Shaping a minibinder against a bacterial HMA domain

A binder for this site had to solve a mixed chemical problem: cover nonpolar side chains while still giving partners to the backbone groups and charges beside them. The target was a bacterial HMA domain-containing protein, and the binder was a helical miniprotein of 79 residues. All structures and binding outcomes described here came from computation rather than measurement.

Target sequence: MERFHLRHIAAALALSLPLLAFGAERQVVDIAVKGMTCPFCAYGLEKNLGKASNVDHAAASLKEQNVHIVLRAGAQPDIGRYKQLIHDAGFTPGEAHVATEEVK

Starting binder: DKVYETMKEEFIREGYYDEEDEEYYRKLAKTFERTYYLNNPDPDRVLKNFIKNVIDFLKDNGGDREAFREQVELWVRLA

A model of the two together, with the target as the first chain:
């Protein structure tokens, strides 16, 4: 009885540790970008993407030639809008991929 | 040259022009012109957006001249 209860309590505590980290699951979009060499223009693109009401934040990578867009909790991606913003920045948007990530 | 002069006028107007950085302004303008301006179907729009992005970078970084110079040098190497 004592050993069984102690094991169940310990298992419950171990399971709850992942739950304490759960508050940041979001949809993310990765969009390939051609011609993104200007760091100031990439900076402006990150700001403009971050102004979208469904976007929590965005990161543009000159090295990876892509943008990584993290959506707000429960928000749906507007890929067409993001591609338009990339085009307006002077870059060429490519393939978009949607996934789910843990974000803190 | 139109890119350099337009950029310089905006830097002066916004209070970010520094004579000690003149060579960085010229490198920046030349790199932008060859990379984006000459090949763009709407060059005046992309120039205005570019200048705004540089000014916004400076504003958001408190006018940090070292951060600005670092980004110019990075781009010149990549271009």
């Amino acid at each position: 009885m004592e050993r069984f209860h102690l094991r169940h309590i310990a298992a419950a505590l171990a399971l709850s540790l992942p739950l304490l980290a759960f508050g940041a699951e979001r949809q993310v979009v990765d969009i390939a970008v051609k011609g993104m060499t200007c760091p100031f223009c990439a900076y402006g693109l990150e700001k403009n993407l971050g102004k979208a009401s469904n976007v929590d934040h965005a990161a543009a990578s000159l090295k990876e030639q892509n943008v990584h867009i993290v959506l707000r909790a429960g928000a749906q991606p507007d890929i067409g809008r993001y591609k338009q913003l990339i085009h307006d920045a002077g870059f060429t948007p490519g393939e978009a991929h949607v996934a789910t990530e843990e974000v803190k | 040259d139109k890119v350099y002069e337009t950029m310089k006028e905006e830097f002066i107007r916004e209070g970010y022009y520094d004579e000690e950085d003149e060579e960085y302004y010229r490198k920046l303008a030349k790199t932008f012109e060859r990379t984006y301006y000459l090949n763009n179907p709407d060059p005046d729009r992309v120039l205005k957006n570019f200048i705004k992005n540089v000014i916004d970078f400076l504003k958001d970084n408190g006018g940090d001249r070292e951060a600005f110079r670092e980004q110019v040098e990075l781009w010149v190497r990549l271009a």

In the starting model, the binder surrounded the target's helical Phe40 with Leu28, Asn53, Val54, Phe57, Phe68, Gln71 and Val72. On one side lay the target's Gly35 to Cys38 loop, and on the other its Tyr43 and Lys47. Each mutant was made from the baseline, meaning the best design so far, and compared with it. Every mutation named is in the binder.

The first mutant was Asp60→Trp + Phe68→Trp. Asp60, on helix 3, had a hydrogen bond to target Tyr43 and a salt bridge to Lys47, while Phe68, on helix 4, touched target Phe40. This mutant was predicted to engage the target less strongly than the baseline. Both tryptophans reached the same neighbors, but the polar bonds at position 60 vanished, as did the binder's Arg45 salt bridge to target Asp88. Added bulk apparently did not repay those losses.

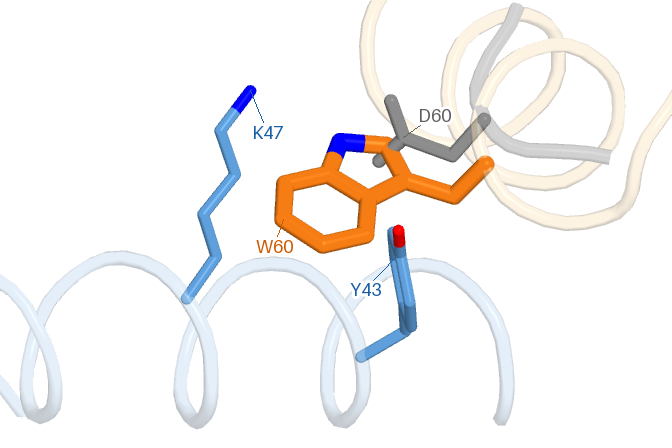
Asp60→Trp beside target Tyr43 and Lys47, with the old side chain gray, the new one orange and target residues blue. Dashes in these pictures mark polar contacts in a single prediction; the discussion ignores those that don't recur across predictions.

Asn53→Thr changed a helix 3 residue lying against target Phe40 and Cys41. Its predicted affinity came out behind the baseline. Threonine kept Phe40 but lost Cys41, and its branch close to the backbone may have fitted this spot poorly.

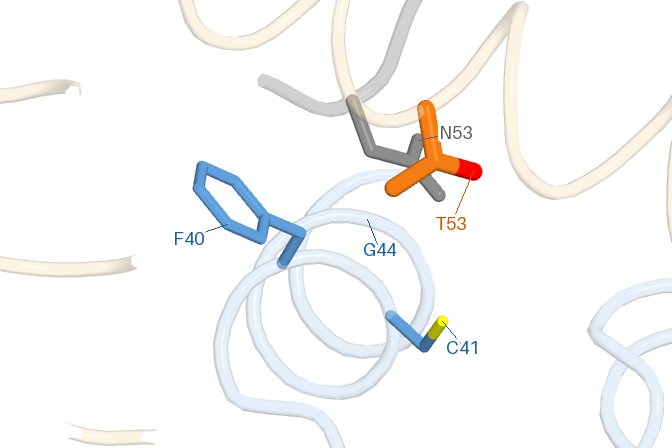
Asn53→Thr near target Phe40, Cys41 and Gly44.

Asp60→His + Gln71→Asn altered the partner of target Tyr43 and Lys47, along with a helix 4 residue touching target Pro39 and Phe40. The modelled interaction lost strength. Asn71 kept its neighbors and His60 still bonded to Tyr43, but the salt bridge was gone, and binder Tyr36 lost its bond to the target's Cys38 backbone. The missing negative charge was a plausible cause, though it was not tested alone.

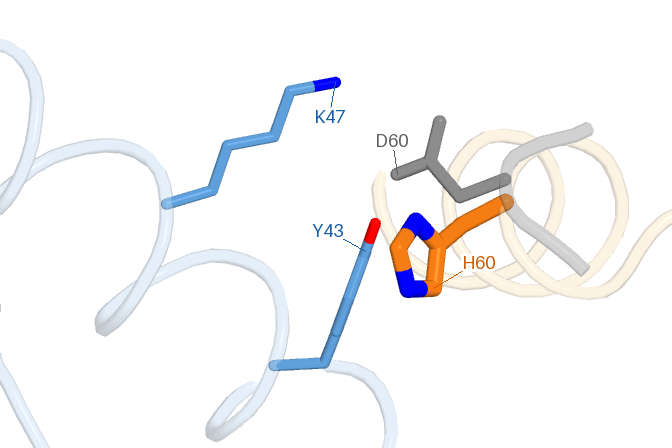
Asp60→His near target Tyr43 and Lys47.

Trp75→Asn replaced a helix 4 ring that covered target Thr37, Cys38 and Pro39 and hydrogen-bonded to Thr37. It weakened predicted binding. Asparagine touched Pro39 and Phe40 instead, suggesting that a small polar group left too much of the loop uncovered.

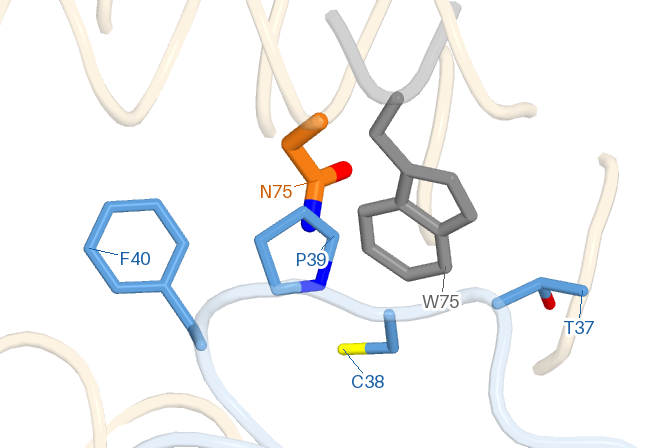
Trp75→Asn near target Thr37, Cys38, Pro39 and Phe40.

In Phe50→Met + Val72→Lys, the original phenylalanine on helix 3 rested against target Cys38 and Cys41, and the valine on helix 4 against Phe40. The mutant was predicted to engage the target far less strongly, and no reliable bound arrangement emerged. A charge in the nonpolar pocket around Phe40 was the likelier culprit, but the pairing left that unproven.

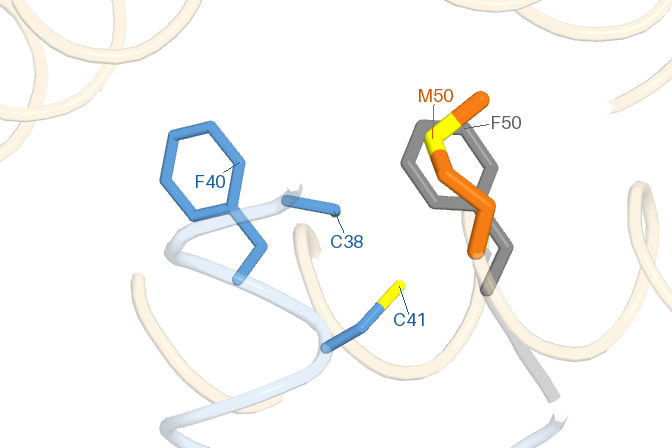
Phe50→Met near target Cys38, Phe40 and Cys41.

Val54→Lys changed another neighbor of target Phe40, this time on helix 3. Its computed affinity fell far behind the baseline, and the binder could not be placed with confidence. Burying lysine means stripping water from a charge, and this pocket probably offered neither a compensating partner nor enough room.

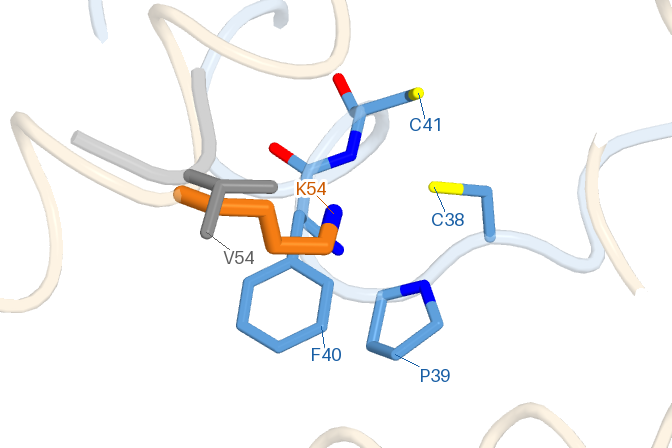
Val54→Lys, laid onto the earlier design's pose, near target Cys38, Pro39, Phe40 and Cys41.

Asp60→Asn + Phe68→Tyr revisited the residues facing target Tyr43 and Lys47 and target Phe40, respectively. The predicted interaction lost a great deal of strength. Asn60 kept the Tyr43 bond without the salt bridge, Tyr68 still touched Phe40, and binder Tyr36 again lost its bond to the target's Cys38 backbone. Both the lost charge and a hydroxyl in nonpolar surroundings could have contributed.

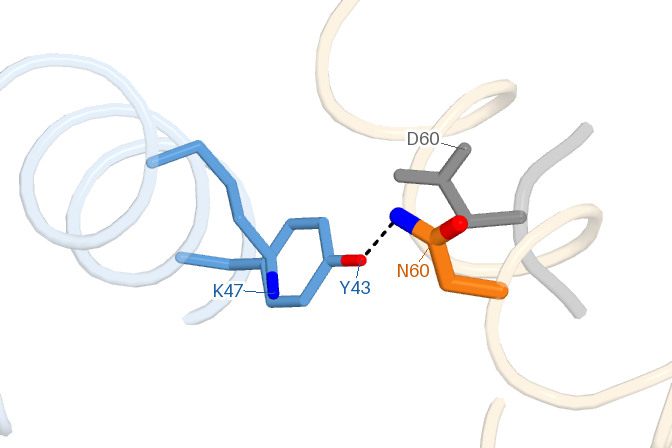
Asp60→Asn near target Tyr43 and Lys47.

Next came Tyr36→Gln + Gln71→Arg. Tyr36, on helix 2, hydrogen-bonded to the target backbone at Gly35, Thr37 and Cys38, also bonded to the Thr37 side chain, and lay against Cys38 and Phe91. Gln71 touched target Pro39 and Phe40. The pair weakened modelled binding. Gln36 retained only a bond to Thr37, and a new bond from Arg71 to the Pro39 backbone apparently could not make up the difference.

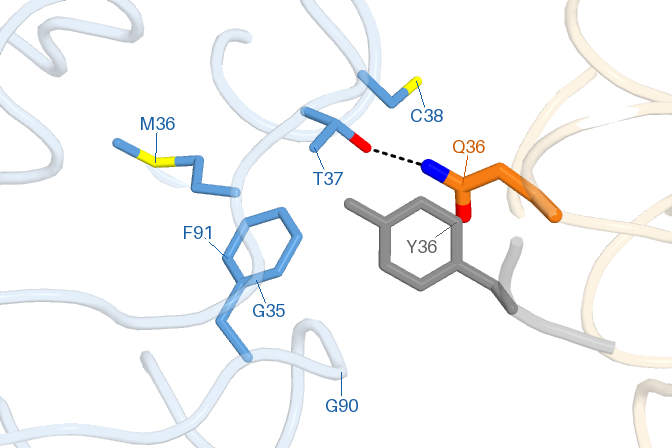
Tyr36→Gln near the target's Gly35 to Cys38 loop, Gly90 and Phe91.

Tyr16→Ile + Leu78→Met combined a loop position that had no lasting target contact with a helix 4 position that grazed target Thr37 and Leu62. This mutant was predicted to engage the target more strongly, and it became the baseline. Ile16 stayed clear of the target and Met78 only brushed Thr37, so the contacts did not explain the gain.

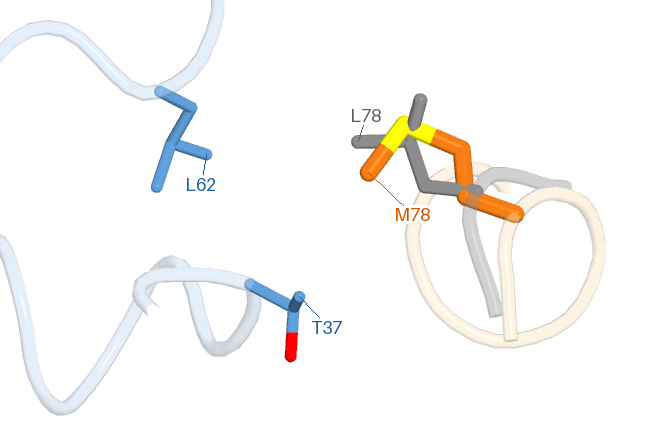
Leu78→Met near target Thr37 and Leu62.

Asp56→Ser changed a helix 3 residue that formed a salt bridge with target Lys47. Its predicted affinity came out about even, and the baseline stayed. Serine hydrogen-bonded to Lys47 instead, which probably sufficed while Asp60 still supplied a negative charge.

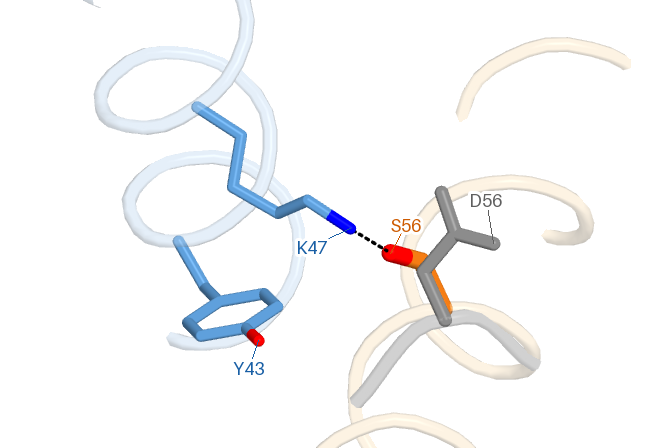
Asp56→Ser near target Tyr43 and Lys47.

Tyr36→Trp exchanged the ring bonded to the target's Gly35 to Cys38 loop for a larger one. The computed interaction lost strength. Tryptophan touched target Cys38, Gly90 and Phe91 but made none of tyrosine's hydrogen bonds, and binder Trp75 lost its bond to Thr37. With only this position changed, the result suggested that the tyrosine hydroxyl mattered beyond ring contact.

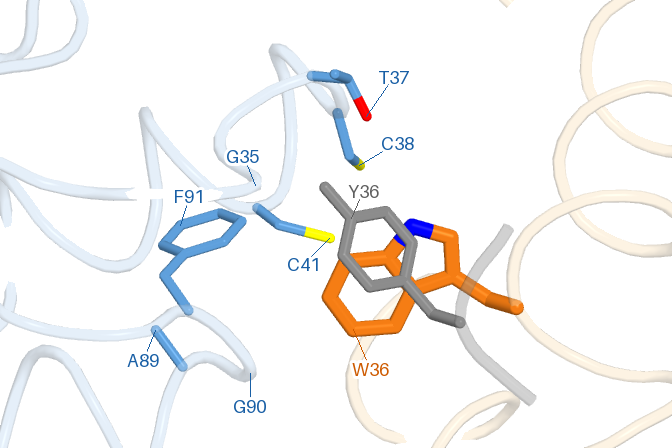
Tyr36→Trp near target Gly35, Thr37, Cys38, Gly90 and Phe91.

Tyr36→Ala + Asp60→Gln changed both the partner of that target loop and the partner of target Tyr43 and Lys47. It greatly weakened predicted binding. Ala36 made no stable contact, and Gln60 merely leaned on Tyr43. Losing polar anchors on both flanks likely accounted for the large drop.

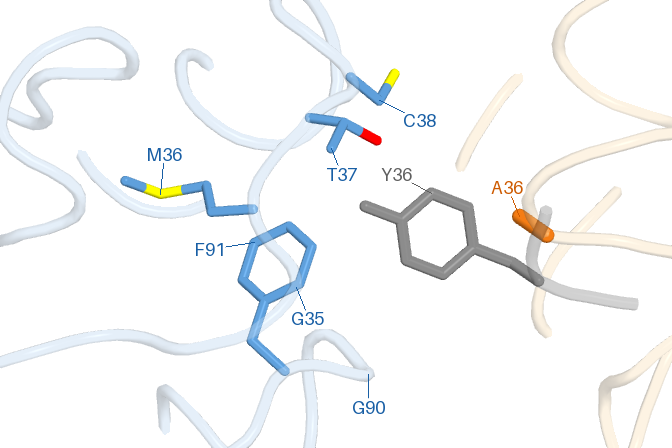
Tyr36→Ala near the target's Gly35 to Cys38 loop, Gly90 and Phe91.

Phe50→His + Asp60→Asn replaced the ring against target Cys38 and Cys41 and the acid facing Tyr43 and Lys47. The mutant was expected to engage the target far less strongly than the baseline. His50 hardly reached the cysteines, and Asn60 kept only its Tyr43 bond. A polar ring may have suited the cysteines poorly, but its effect could not be separated from the lost salt bridge.

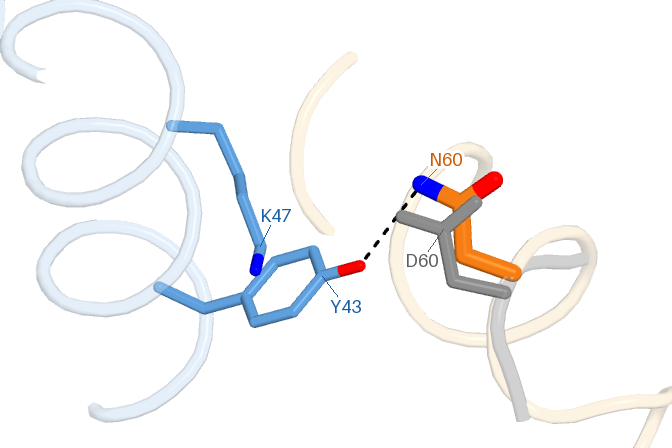
Asp60→Asn near target Tyr43 and Lys47.

Asn53→Asp + Trp75→Phe altered the neighbor of target Phe40 and Cys41 and the ring over target Thr37, Cys38 and Pro39. Its predicted affinity came out ahead, and both mutations were carried forward. Asp53 added contact with target Gly44, while Phe75 covered the same residues as tryptophan without the hydrogen bond. Binder Leu74 now reached target Leu62, and Met78 settled against Thr37 and Leu62. The smaller ring may have let helix 4 sit closer, although neither mutation could be credited alone.

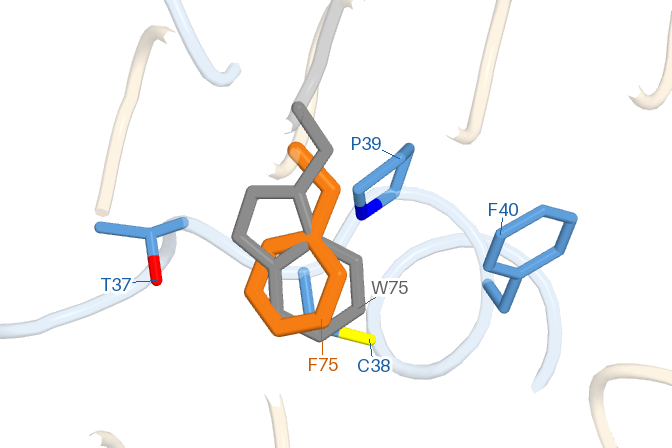
Trp75→Phe near target Thr37, Cys38, Pro39 and Phe40.

Val54→Ala + Met78→Leu changed residues touching target Phe40 and target Thr37 and Leu62, respectively. The modelled interaction kept roughly the strength of the baseline, which was retained. Both replacements preserved those contacts. Position 54 thus seemed to tolerate a smaller nonpolar group, in contrast to the long, charged lysine.

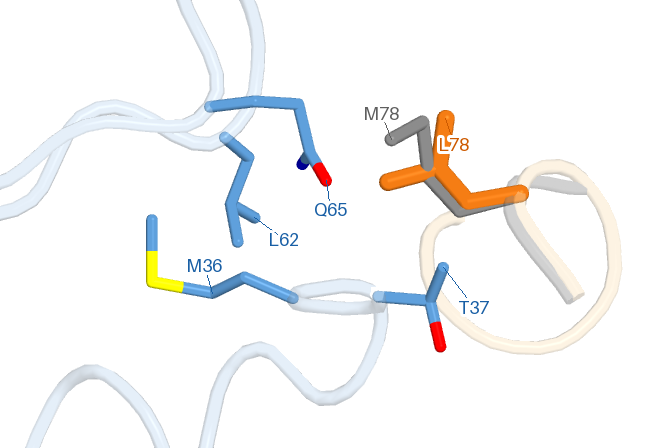
Met78→Leu near target Met36, Thr37, Leu62 and Gln65.

Phe50→Val shrank the side chain resting against target Cys38 and Cys41. It strengthened predicted binding and became the baseline. Valine touched only Cys41, and binder Asp53 lost its own contact with that cysteine, so added contact could not explain the gain. A compact nonpolar group may simply have fitted with less strain.

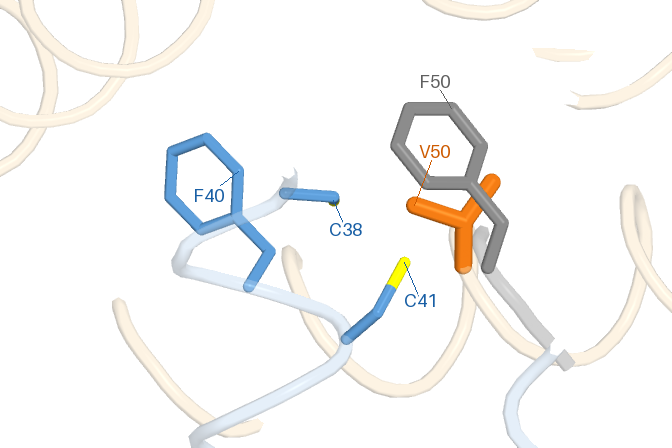
Phe50→Val near target Cys38, Phe40 and Cys41.

Gln71→Met + Met78→Leu changed the helix 4 residues against target Pro39 and Phe40 and against target Thr37 and Leu62. This mutant was predicted to engage the target about as strongly as the baseline, and was not adopted. The contacts were unchanged, suggesting that similarly sized neutral side chains served equally well here.

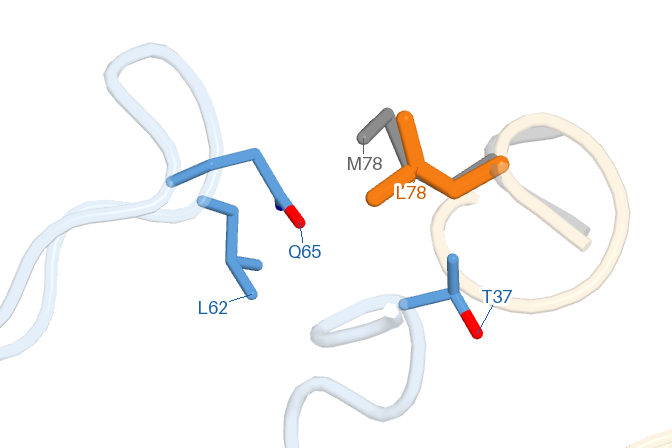
Met78→Leu near target Thr37, Leu62 and Gln65.

Phe32→Pro + Asp60→Ile altered a helix 2 residue that grazed target Cys41 and the acid bonded to target Tyr43 and Lys47. Its computed affinity came out far behind, with no dependable binding pose. Proline tends to break helices, and isoleucine cannot make aspartate's polar bonds, so either could have been responsible.

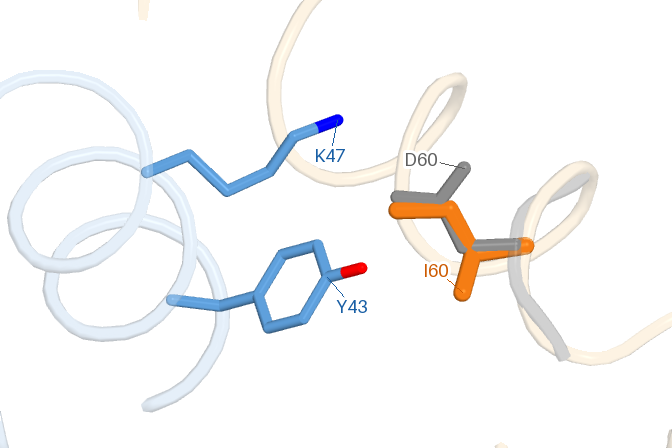
Asp60→Ile, laid onto the earlier design's pose, near target Tyr43 and Lys47.

The best design overall carried Tyr16→Ile + Phe50→Val + Asn53→Asp + Trp75→Phe + Leu78→Met. It was predicted to bind far better than the starting binder, with a confidently modelled interface.

Final binder: DKVYETMKEEFIREGIYDEEDEEYYRKLAKTFERTYYLNNPDPDRVLKNVIKDVIDFLKDNGGDREAFREQVELFVRMA

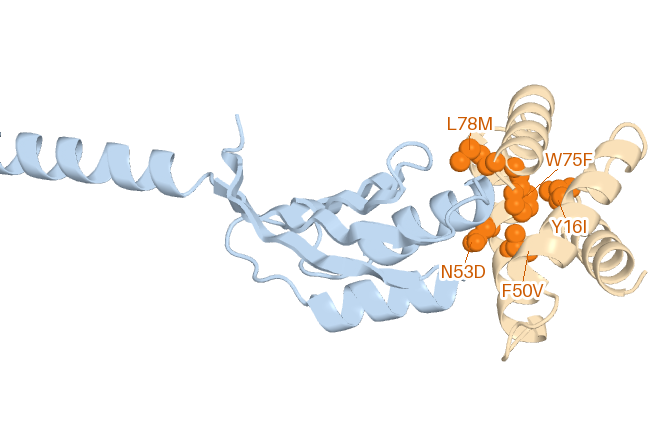
The whole final complex, with the target pale blue, the binder pale orange and side chains that differ from the start as orange spheres.

The predictions favored a largely nonpolar pocket for target Phe40, built from binder Leu28, Val54, Phe57, Phe68 and Val72, with Asp53 and Gln71 alongside. They favored a compact nonpolar residue at binder position 50, next to target Cys41. Phenylalanine at 75, adopted together with Asp53, covered the target's Thr37 to Pro39 stretch, while methionine or leucine at 78 met Thr37 and Leu62.

On the flanks, the predictions favored binder Tyr36 for bonding to the target loop's backbone and Asp60 for Tyr43 and Lys47. Every mutant lacking Asp60 fared worse, though each also carried another mutation, whereas the charge at binder position 56 appeared dispensable. Binder Arg45 and Asn49 held target Asp88 in the final model. The predictions argued against lysine in the Phe40 pocket, a small polar residue at 75, and trading the hydrogen bonds of Tyr36 or Asp60 for bulk, and they offered no support for proline within helix 2.